Substitutions in a minibinder against ribosomal protein uS5

The starting design is a helical minibinder of 69 residues, which rests its second and third helices against small ribosomal subunit protein uS5 from the Patescibacteria group. All structures and binding changes described here are computed predictions, not experimental observations.

Target sequence: MEEIKKQFKGRKGDRRDRSDRSAEEKEFDNVILDLARVTRVTKGGKRMRFRAAVIVGDRKGRVGFGIAKGADVAMAVSKATRLGKKDLFKVILEKTTIPHWVKAKEKAARVLLKPAPSGSGIIAGGAMRVVLELAGVPDIVGKMLGANNKVNNARATIKALKSLKPRAMNKK

Starting design: SFPDYIREVIRAAREEGLYGYAEELRKLFDDYLRVRREEGDSVEARYIRKFALEAVEDIKEEYERRKRQ

Predicted complex (target, then binder):
Amino acid sequence: MEEIKKQFKGRKGDRRDRSDRSAEEKEFDNVILDLARVTRVTKGGKRMRFRAAVIVGDRKGRVGFGIAKGADVAMAVSKATRLGKKDLFKVILEKTTIPHWVKAKEKAARVLLKPAPSGSGIIAGGAMRVVLELAGVPDIVGKMLGANNKVNNARATIKALKSLKPRAMNKK
Amino acid sequence: SFPDYIREVIRAAREEGLYGYAEELRKLFDDYLRVRREEGDSVEARYIRKFALEAVEDIKEEYERRKRQ
């Protein structure tokens, strides 16, 4: 039972391990969108707490968002990542872009996503771009129409992507 | 250097009786060193550095408050 230290770099060049066991966790990238300190040390005893916002995605059509607090940065990030994995969903695409334009908002953040021609790439900035890159949308235009808060813009983008409907539903 | 600076602040805070502040800064510093060793100058490392510097300011403010008393 020495998969532990068996001169074993589980994630490094051992392809048999990858194909054999926990492959699903190696298909997703995590990006820390934001980290914040939410409780200051006061009066010698109050402990700091941290909030992490994490975007999880496979760059192949699946993306999720997680936000969580923890007693230290590592705990906050780990918990947010787990929540992001639970939030994973598949973005509806038609060919290389989204099927129709869509708006969404989260508090003061407002986003607009539009289809884009093949070869355009992702034309979006800030938190929107991070979400779209991790979702692996090949061609899309995103605009931030409201406030610039990273977390709110990411949530609004996720909300917009979740509200997409297949073009076939619109043919009637 | 950032590490030397943080160590100095921790030491000074302890000498002035700011034990809770010093302990929280030490925890941040230990996290920073771990992350730097594992990931280098990652986004996470830069955030932890920022948080550590903010905690240093908390210590300075509390020290000044106590000096006026």

From binder helix 2, Tyr21 lies against target Val41, Thr42 and Gly44 and hydrogen-bonds to the backbone of Lys43. Binder Glu24 touches target Val41 and Met48, and Leu28 touches target Met48 and Phe50. From helix 3, Glu44 and Ile48 meet target Val73, Tyr47 meets target Leu35, and Phe51 spans target Leu35, Ala36, Arg37, Phe50 and Val73. Binder Glu54 and Asp58 form salt bridges with target Arg37. Every substitution below is in the binder, and each variant is made from the best design so far and compared with it.

1. Q: What is the predicted impact of Leu28Ala+Tyr47His on binding strength?
A: Predicted binding strength decreases, and the variant cannot be placed reliably on the target. Alanine at binder position 28, in helix 2, probably falls short of target Met48 and Phe50. Histidine at 47, in helix 3, offers target Leu35 a smaller, more polar ring. Either change could be responsible.

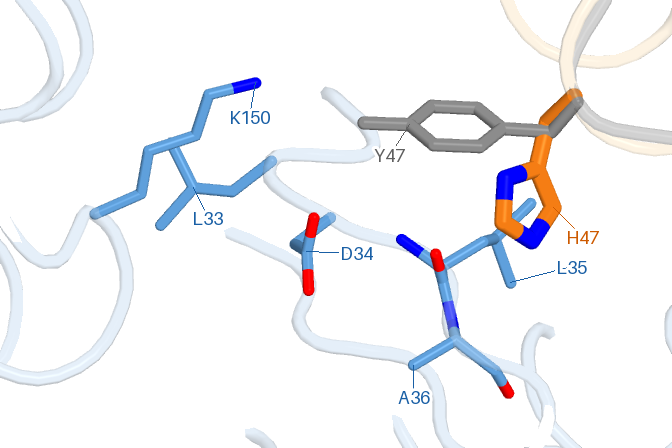
Tyr47His is shown near target Leu33, Asp34, Leu35 and Ala36, with the old side chain gray, the new one orange and the target's residues blue. Each close-up shows one of several predicted models, with close polar atoms joined by dashes; the discussion ignores those that don't recur across predictions.

2. Q: Is Leu28Ala+Glu44Asp expected to give tighter, looser or the same binding?
A: Looser, by prediction, with no dependable binding position. The binder again gives up the leucine that covers target Met48 and Phe50. Aspartate at 44 also keeps a charge beside nonpolar target Val73 while offering less hydrocarbon than glutamate. Leu28Ala is common to both variants, which makes it a suspect without proving the case.

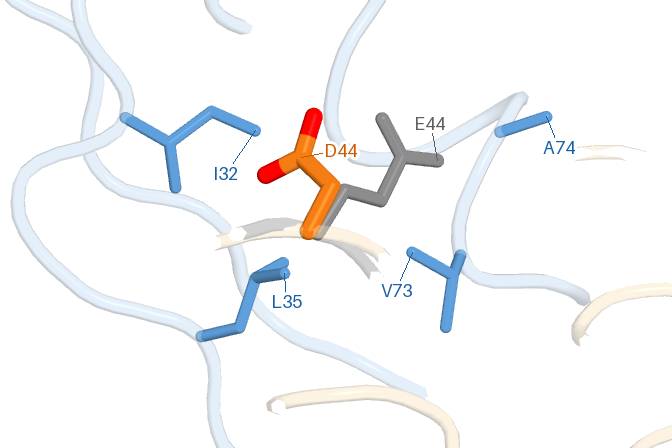
Glu44Asp is shown near target Ile32, Leu35, Val73 and Ala74.

3. Q: Does Tyr21Ser+Leu28Tyr undermine what the best design so far does well?
A: Yes, it is predicted to weaken binding, and its placement is uncertain. Serine lacks the ring that binder Tyr21 lays along target Val41, Thr42 and Gly44, and may not reach the Lys43 backbone. Tyrosine at 28 could be too bulky for the space beside target Met48 and Phe50.

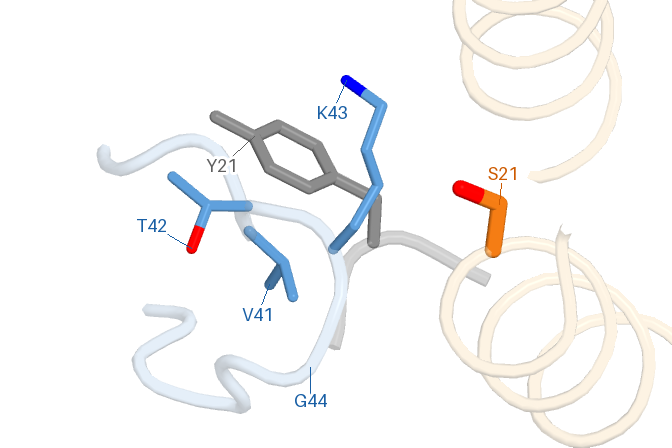
Tyr21Ser is shown with target Val41, Thr42, Lys43 and Gly44.

4. Q: How does Glu24Tyr+Asp58Trp affect predicted binding strength?
A: It decreases, and no convincing arrangement of the complex emerges. Tryptophan at 58, in binder helix 3, cannot replace the aspartate's salt bridge to target Arg37. A rigid ring at 24, in helix 2, may also fit poorly where flexible glutamate touches target Val41 and Met48.

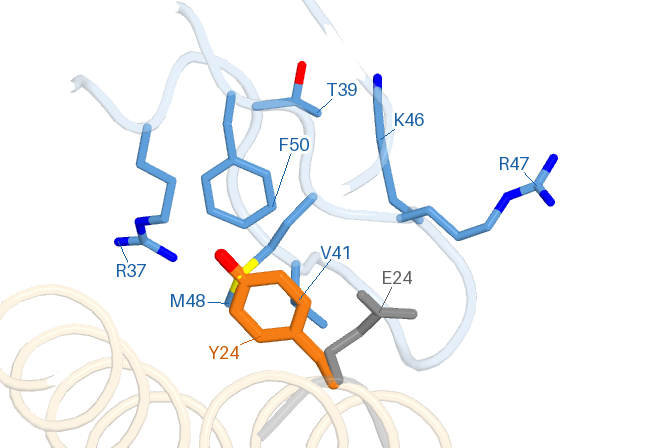
Glu24Tyr is shown near target Arg37, Val41, Lys46, Arg47 and Met48.

5. Q: What is the computed verdict on Gly20Ser+Tyr47Val: tighter, looser or the same?
A: Looser, with the binder's position left in doubt. Binder Gly20, in helix 2, only grazes target Gly44, so there is little contact to lose, though an added side chain might crowd it. Valine at 47 has less reach toward target Leu35 than tyrosine and is less suited to a helix.

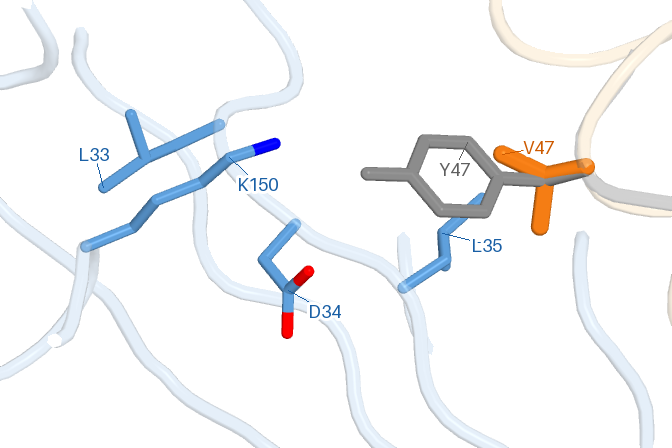
Tyr47Val is shown near target Leu33, Asp34, Leu35 and Lys150.

6. Q: Does Leu18Met+Glu44Met undercut the existing interface?
A: No, it builds on it, and predicted binding improves. The binder shifts, and Met44 contacts target Val77 as well as Val73, which the glutamate already touched. A long, uncharged side chain plausibly suits this nonpolar helix face. Binder position 18, in a loop, has no lasting target contact with either residue, so Met44 is the likelier cause, though it is not tested alone. Both substitutions carry forward.

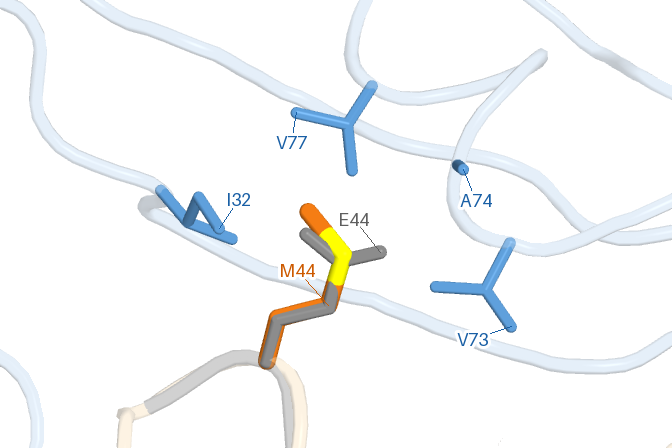
Glu44Met is shown with target Ile32, Val73, Ala74 and Val77.

7. Q: What does Glu24Gln+Asp31Glu do to predicted binding strength?
A: It increases greatly, and the binder shifts again. In the preceding design, binder Glu24 touches target Met48 and hydrogen-bonds to its backbone. Gln24 keeps this, adds packing against target Lys46 and Arg47, and bonds to the Lys46 backbone too. Further along helix 2, Asp31 simply sits near the like charge of target Asp72. Glu31 shares that drawback, but packs against Asp72 and Val73 and hydrogen-bonds to the backbone of Val73 and Ala74. Its extra methylene seems to bring the carboxylate within reach of those backbone groups. Both substitutions carry forward.

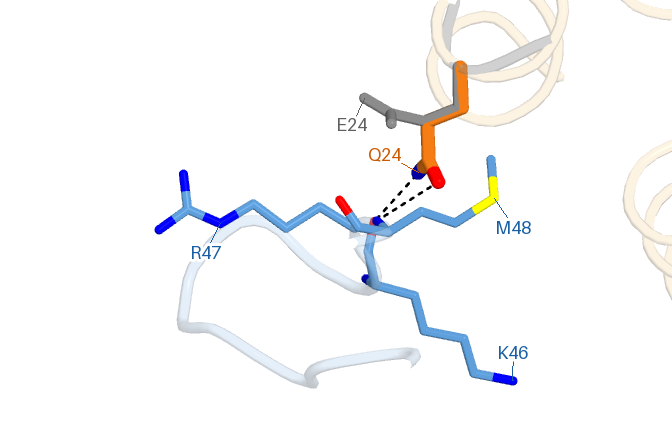
Glu24Gln is shown with target Lys46, Arg47 and Met48.

8. Q: Should Phe51Ala+Asp58Ala make modelled binding tighter, looser or the same?
A: Much looser, and the binder no longer settles in a credible position. Alanine removes the helix 3 ring that links target Leu35, Ala36, Arg37 and Phe50, on the strands, with Val73. Asp58's salt bridge to target Arg37 goes as well. The ring looks like the larger loss, but the pair cannot be separated.

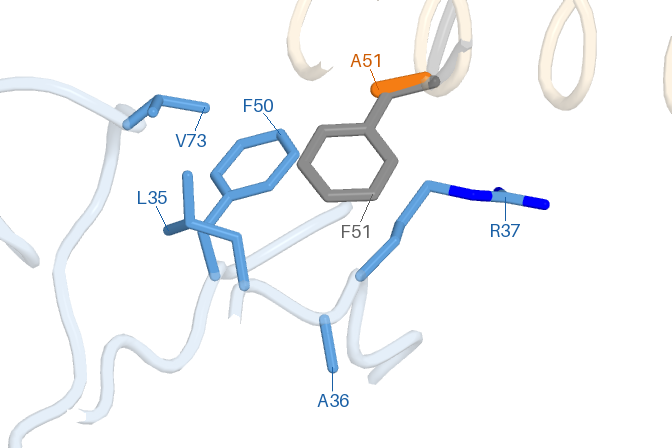
Phe51Ala is shown near target Leu35, Ala36, Arg37, Phe50 and Val73.

9. Q: Does Gln24Glu+Glu39Gln undermine the best design so far?
A: No, it is predicted to strengthen binding. In a shifted pose, binder Glu24 keeps the packing on target Lys46, Arg47 and Met48 and the Met48 backbone bond, but loses the bond to Lys46. Position 39, in helix 2, stays clear of the target. The contacts do not explain the gain, although a negative charge may suit this basic loop. The result also hints that Glu31 drives the gain in variant 7. Both substitutions carry forward, restoring the original Glu24.

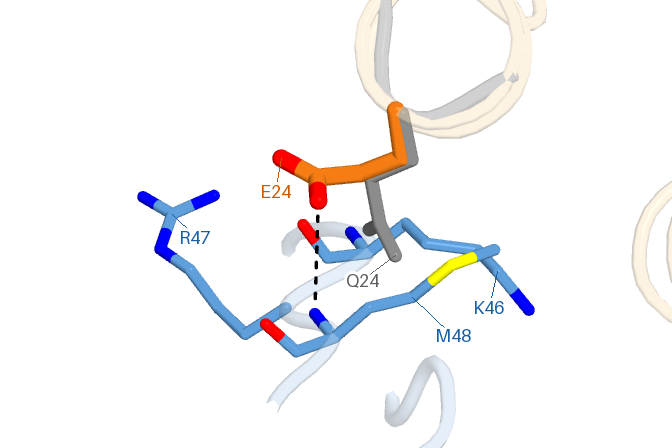
Gln24Glu is shown with target Lys46, Arg47 and Met48.

10. Q: What impact is Glu24Thr+Tyr47Leu predicted to have on binding strength?
A: It falls sharply, and the complex has no trustworthy pose. Short, branched threonine probably cannot follow the target loop from Lys46 to Met48 or reach its backbone as glutamate and glutamine do. Leucine at 47 is nonpolar, but lacks the broad ring that rests on target Leu35.

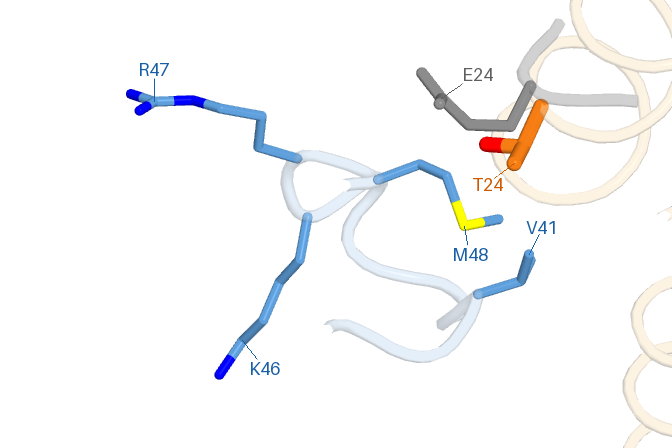
Glu24Thr is shown near target Val41, Lys46, Arg47 and Met48.

11. Q: Is the prediction for Tyr21Gly+Glu31Leu tighter, looser or the same binding?
A: Much looser. Binder Tyr21 by now rests on target Lys46, and glycine loses that contact. Leu31 escapes the like charge of target Asp72 and still touches Val73, but cannot hydrogen-bond to the Val73 and Ala74 backbone. As the binder moves, Glu24 trades its Met48 backbone bond for a salt bridge to target Arg37, and Met44 leaves target Ala74 and Val77. The new salt bridge apparently does not repay these losses.

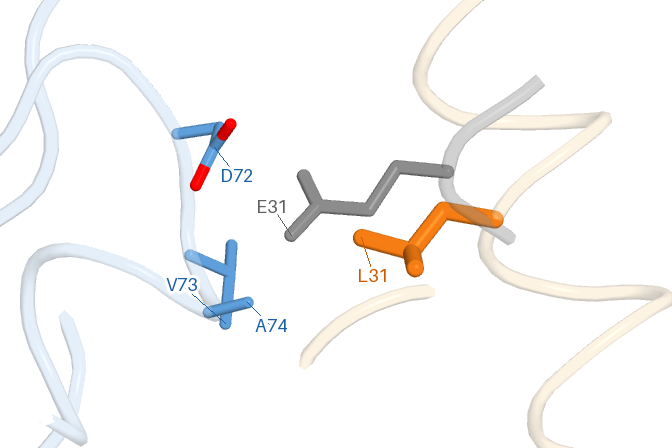
Glu31Leu is shown with target Asp72, Val73 and Ala74.

12. Q: Does Tyr21Lys+Met44Leu erode what the best design so far achieves?
A: Yes, predicted binding is far weaker. Lys21 does not keep the tyrosine's contact with target Lys46, and brings a positive charge toward a basic loop. Binder Met44 covers target Val73, Ala74 and Val77, whereas Leu44 touches only Ala74. This suggests that length and flexibility matter at 44 along with nonpolar character, though the change at 21 may share the blame.

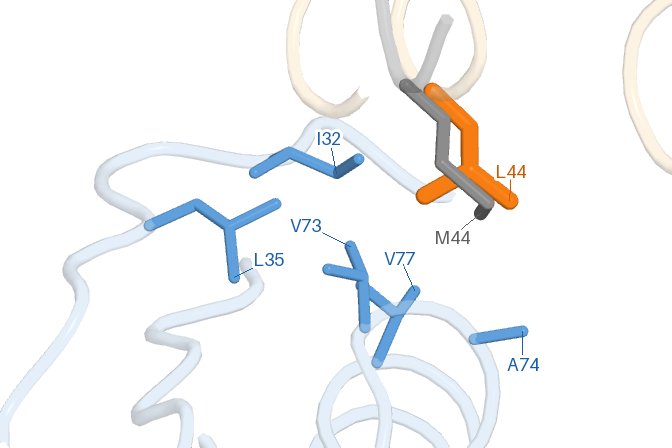
Met44Leu is shown with target Leu35, Val73, Ala74 and Val77.

13. Q: How does predicted binding strength respond to Tyr19Asp+Asp58Glu?
A: It is essentially unaffected. Binder position 19, in helix 2, does not engage the target with either residue. Glu58 keeps the salt bridge to target Arg37, so charge seems to matter more than length there. Neither substitution is kept.

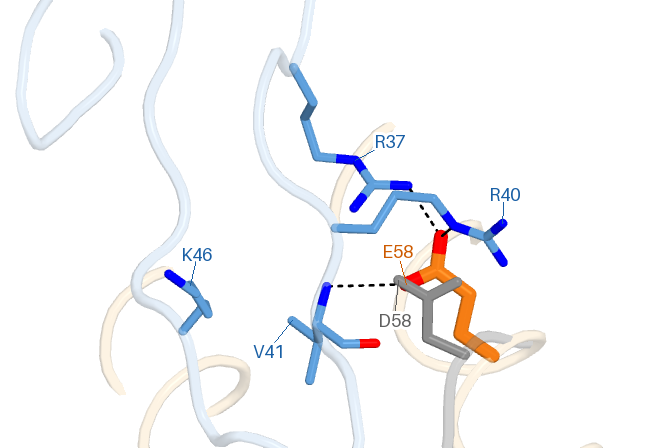
Asp58Glu is shown with target Arg37, Arg40, Val41 and Lys46.

14. Q: What is the computed verdict on Arg46Asn+Ile48Ala: tighter, looser or the same?
A: Much looser. In binder helix 3, Arg46 lies against target Lys6 despite their like charges, and Ile48 contacts target Val73. Neither replacement keeps a steady contact. The binder shifts, Glu24 loses its Met48 backbone bond, and Glu31 leaves target Asp72. Glu24 gains a salt bridge to target Arg37 and Met44 reaches target Leu35, but these seem not to compensate. The original pair may help hold the whole binder in position.

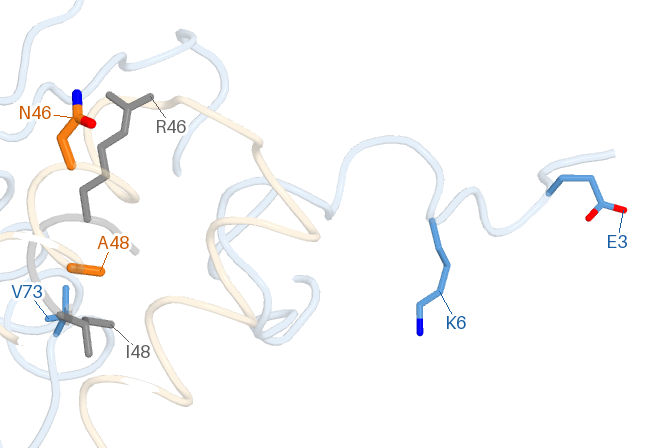
Arg46Asn+Ile48Ala is shown with target Glu3, Lys6 and Val73.

15. Q: Does Phe29Val+Asp41Asn undermine the best design so far?
A: No, it roughly keeps pace in predicted binding. Binder positions 29, in helix 2, and 41, in a loop, make no sustained target contact before or after, which fits the lack of change even though the pose moves. Neither substitution is kept.

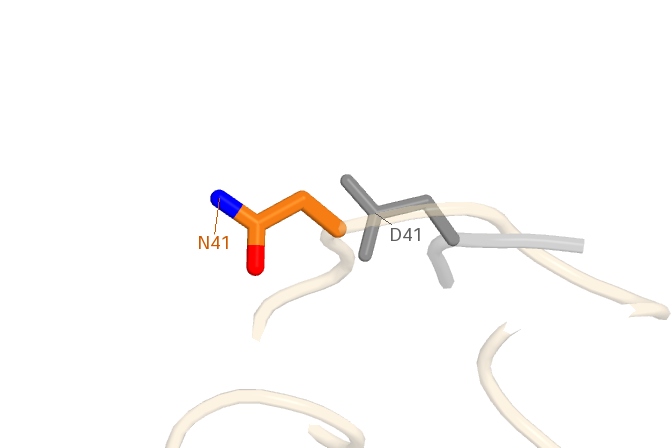
Asp41Asn is shown with no target residue close enough to be drawn.

The best design overall is variant 9, which carries Leu18Met+Asp31Glu+Glu39Gln+Glu44Met relative to the start. It is predicted to bind far better than the starting design, and its interface is modelled with confidence.

Final design: SFPDYIREVIRAAREEGMYGYAEELRKLFDEYLRVRREQGDSVMARYIRKFALEAVEDIKEEYERRKRQ

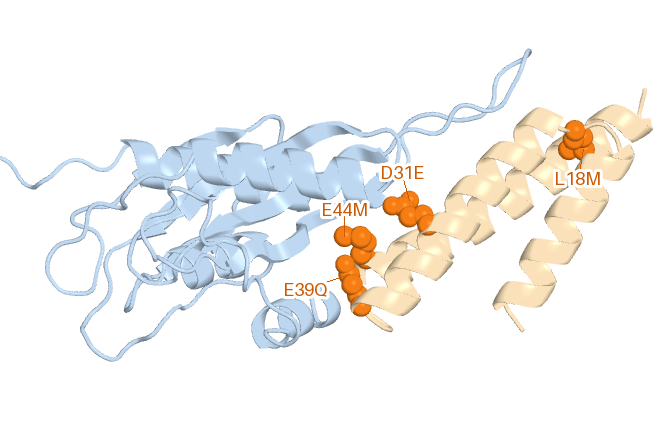
The whole final complex is shown with the target pale blue, the binder pale orange and the side chains that differ from the start as orange spheres.

What does this target want from a binder? Because every variant changes a pair of residues, preferences at single positions are inferences. The predictions favor a nonpolar center: Phe51 across the target's strands, Tyr47 on target Leu35, Leu28 on target Met48 and Phe50, and Ile48 on target Val73. Long, flexible methionine at 44 extends this cover over target Val73, Ala74 and Val77.

Around that center, they favor glutamate at 31 to reach the backbone of target Val73 and Ala74, and glutamate, or else glutamine, at 24 along the loop from target Lys46 to Met48, with Tyr21 beside it. Target Arg37 pairs with acidic side chains at 54, which is never varied, and 58, where aspartate or glutamate serves.

The predictions argue against shrinking the nonpolar contacts, replacing the rings at 21, 47 and 51, or putting bulky aromatics at 24, 28 and 58. They also caution against removing a like charge at the cost of its contacts, since the variants that replace binder Glu31 or Arg46 fare far worse. Positions 19, 29 and 41, away from the interface, appear to tolerate change.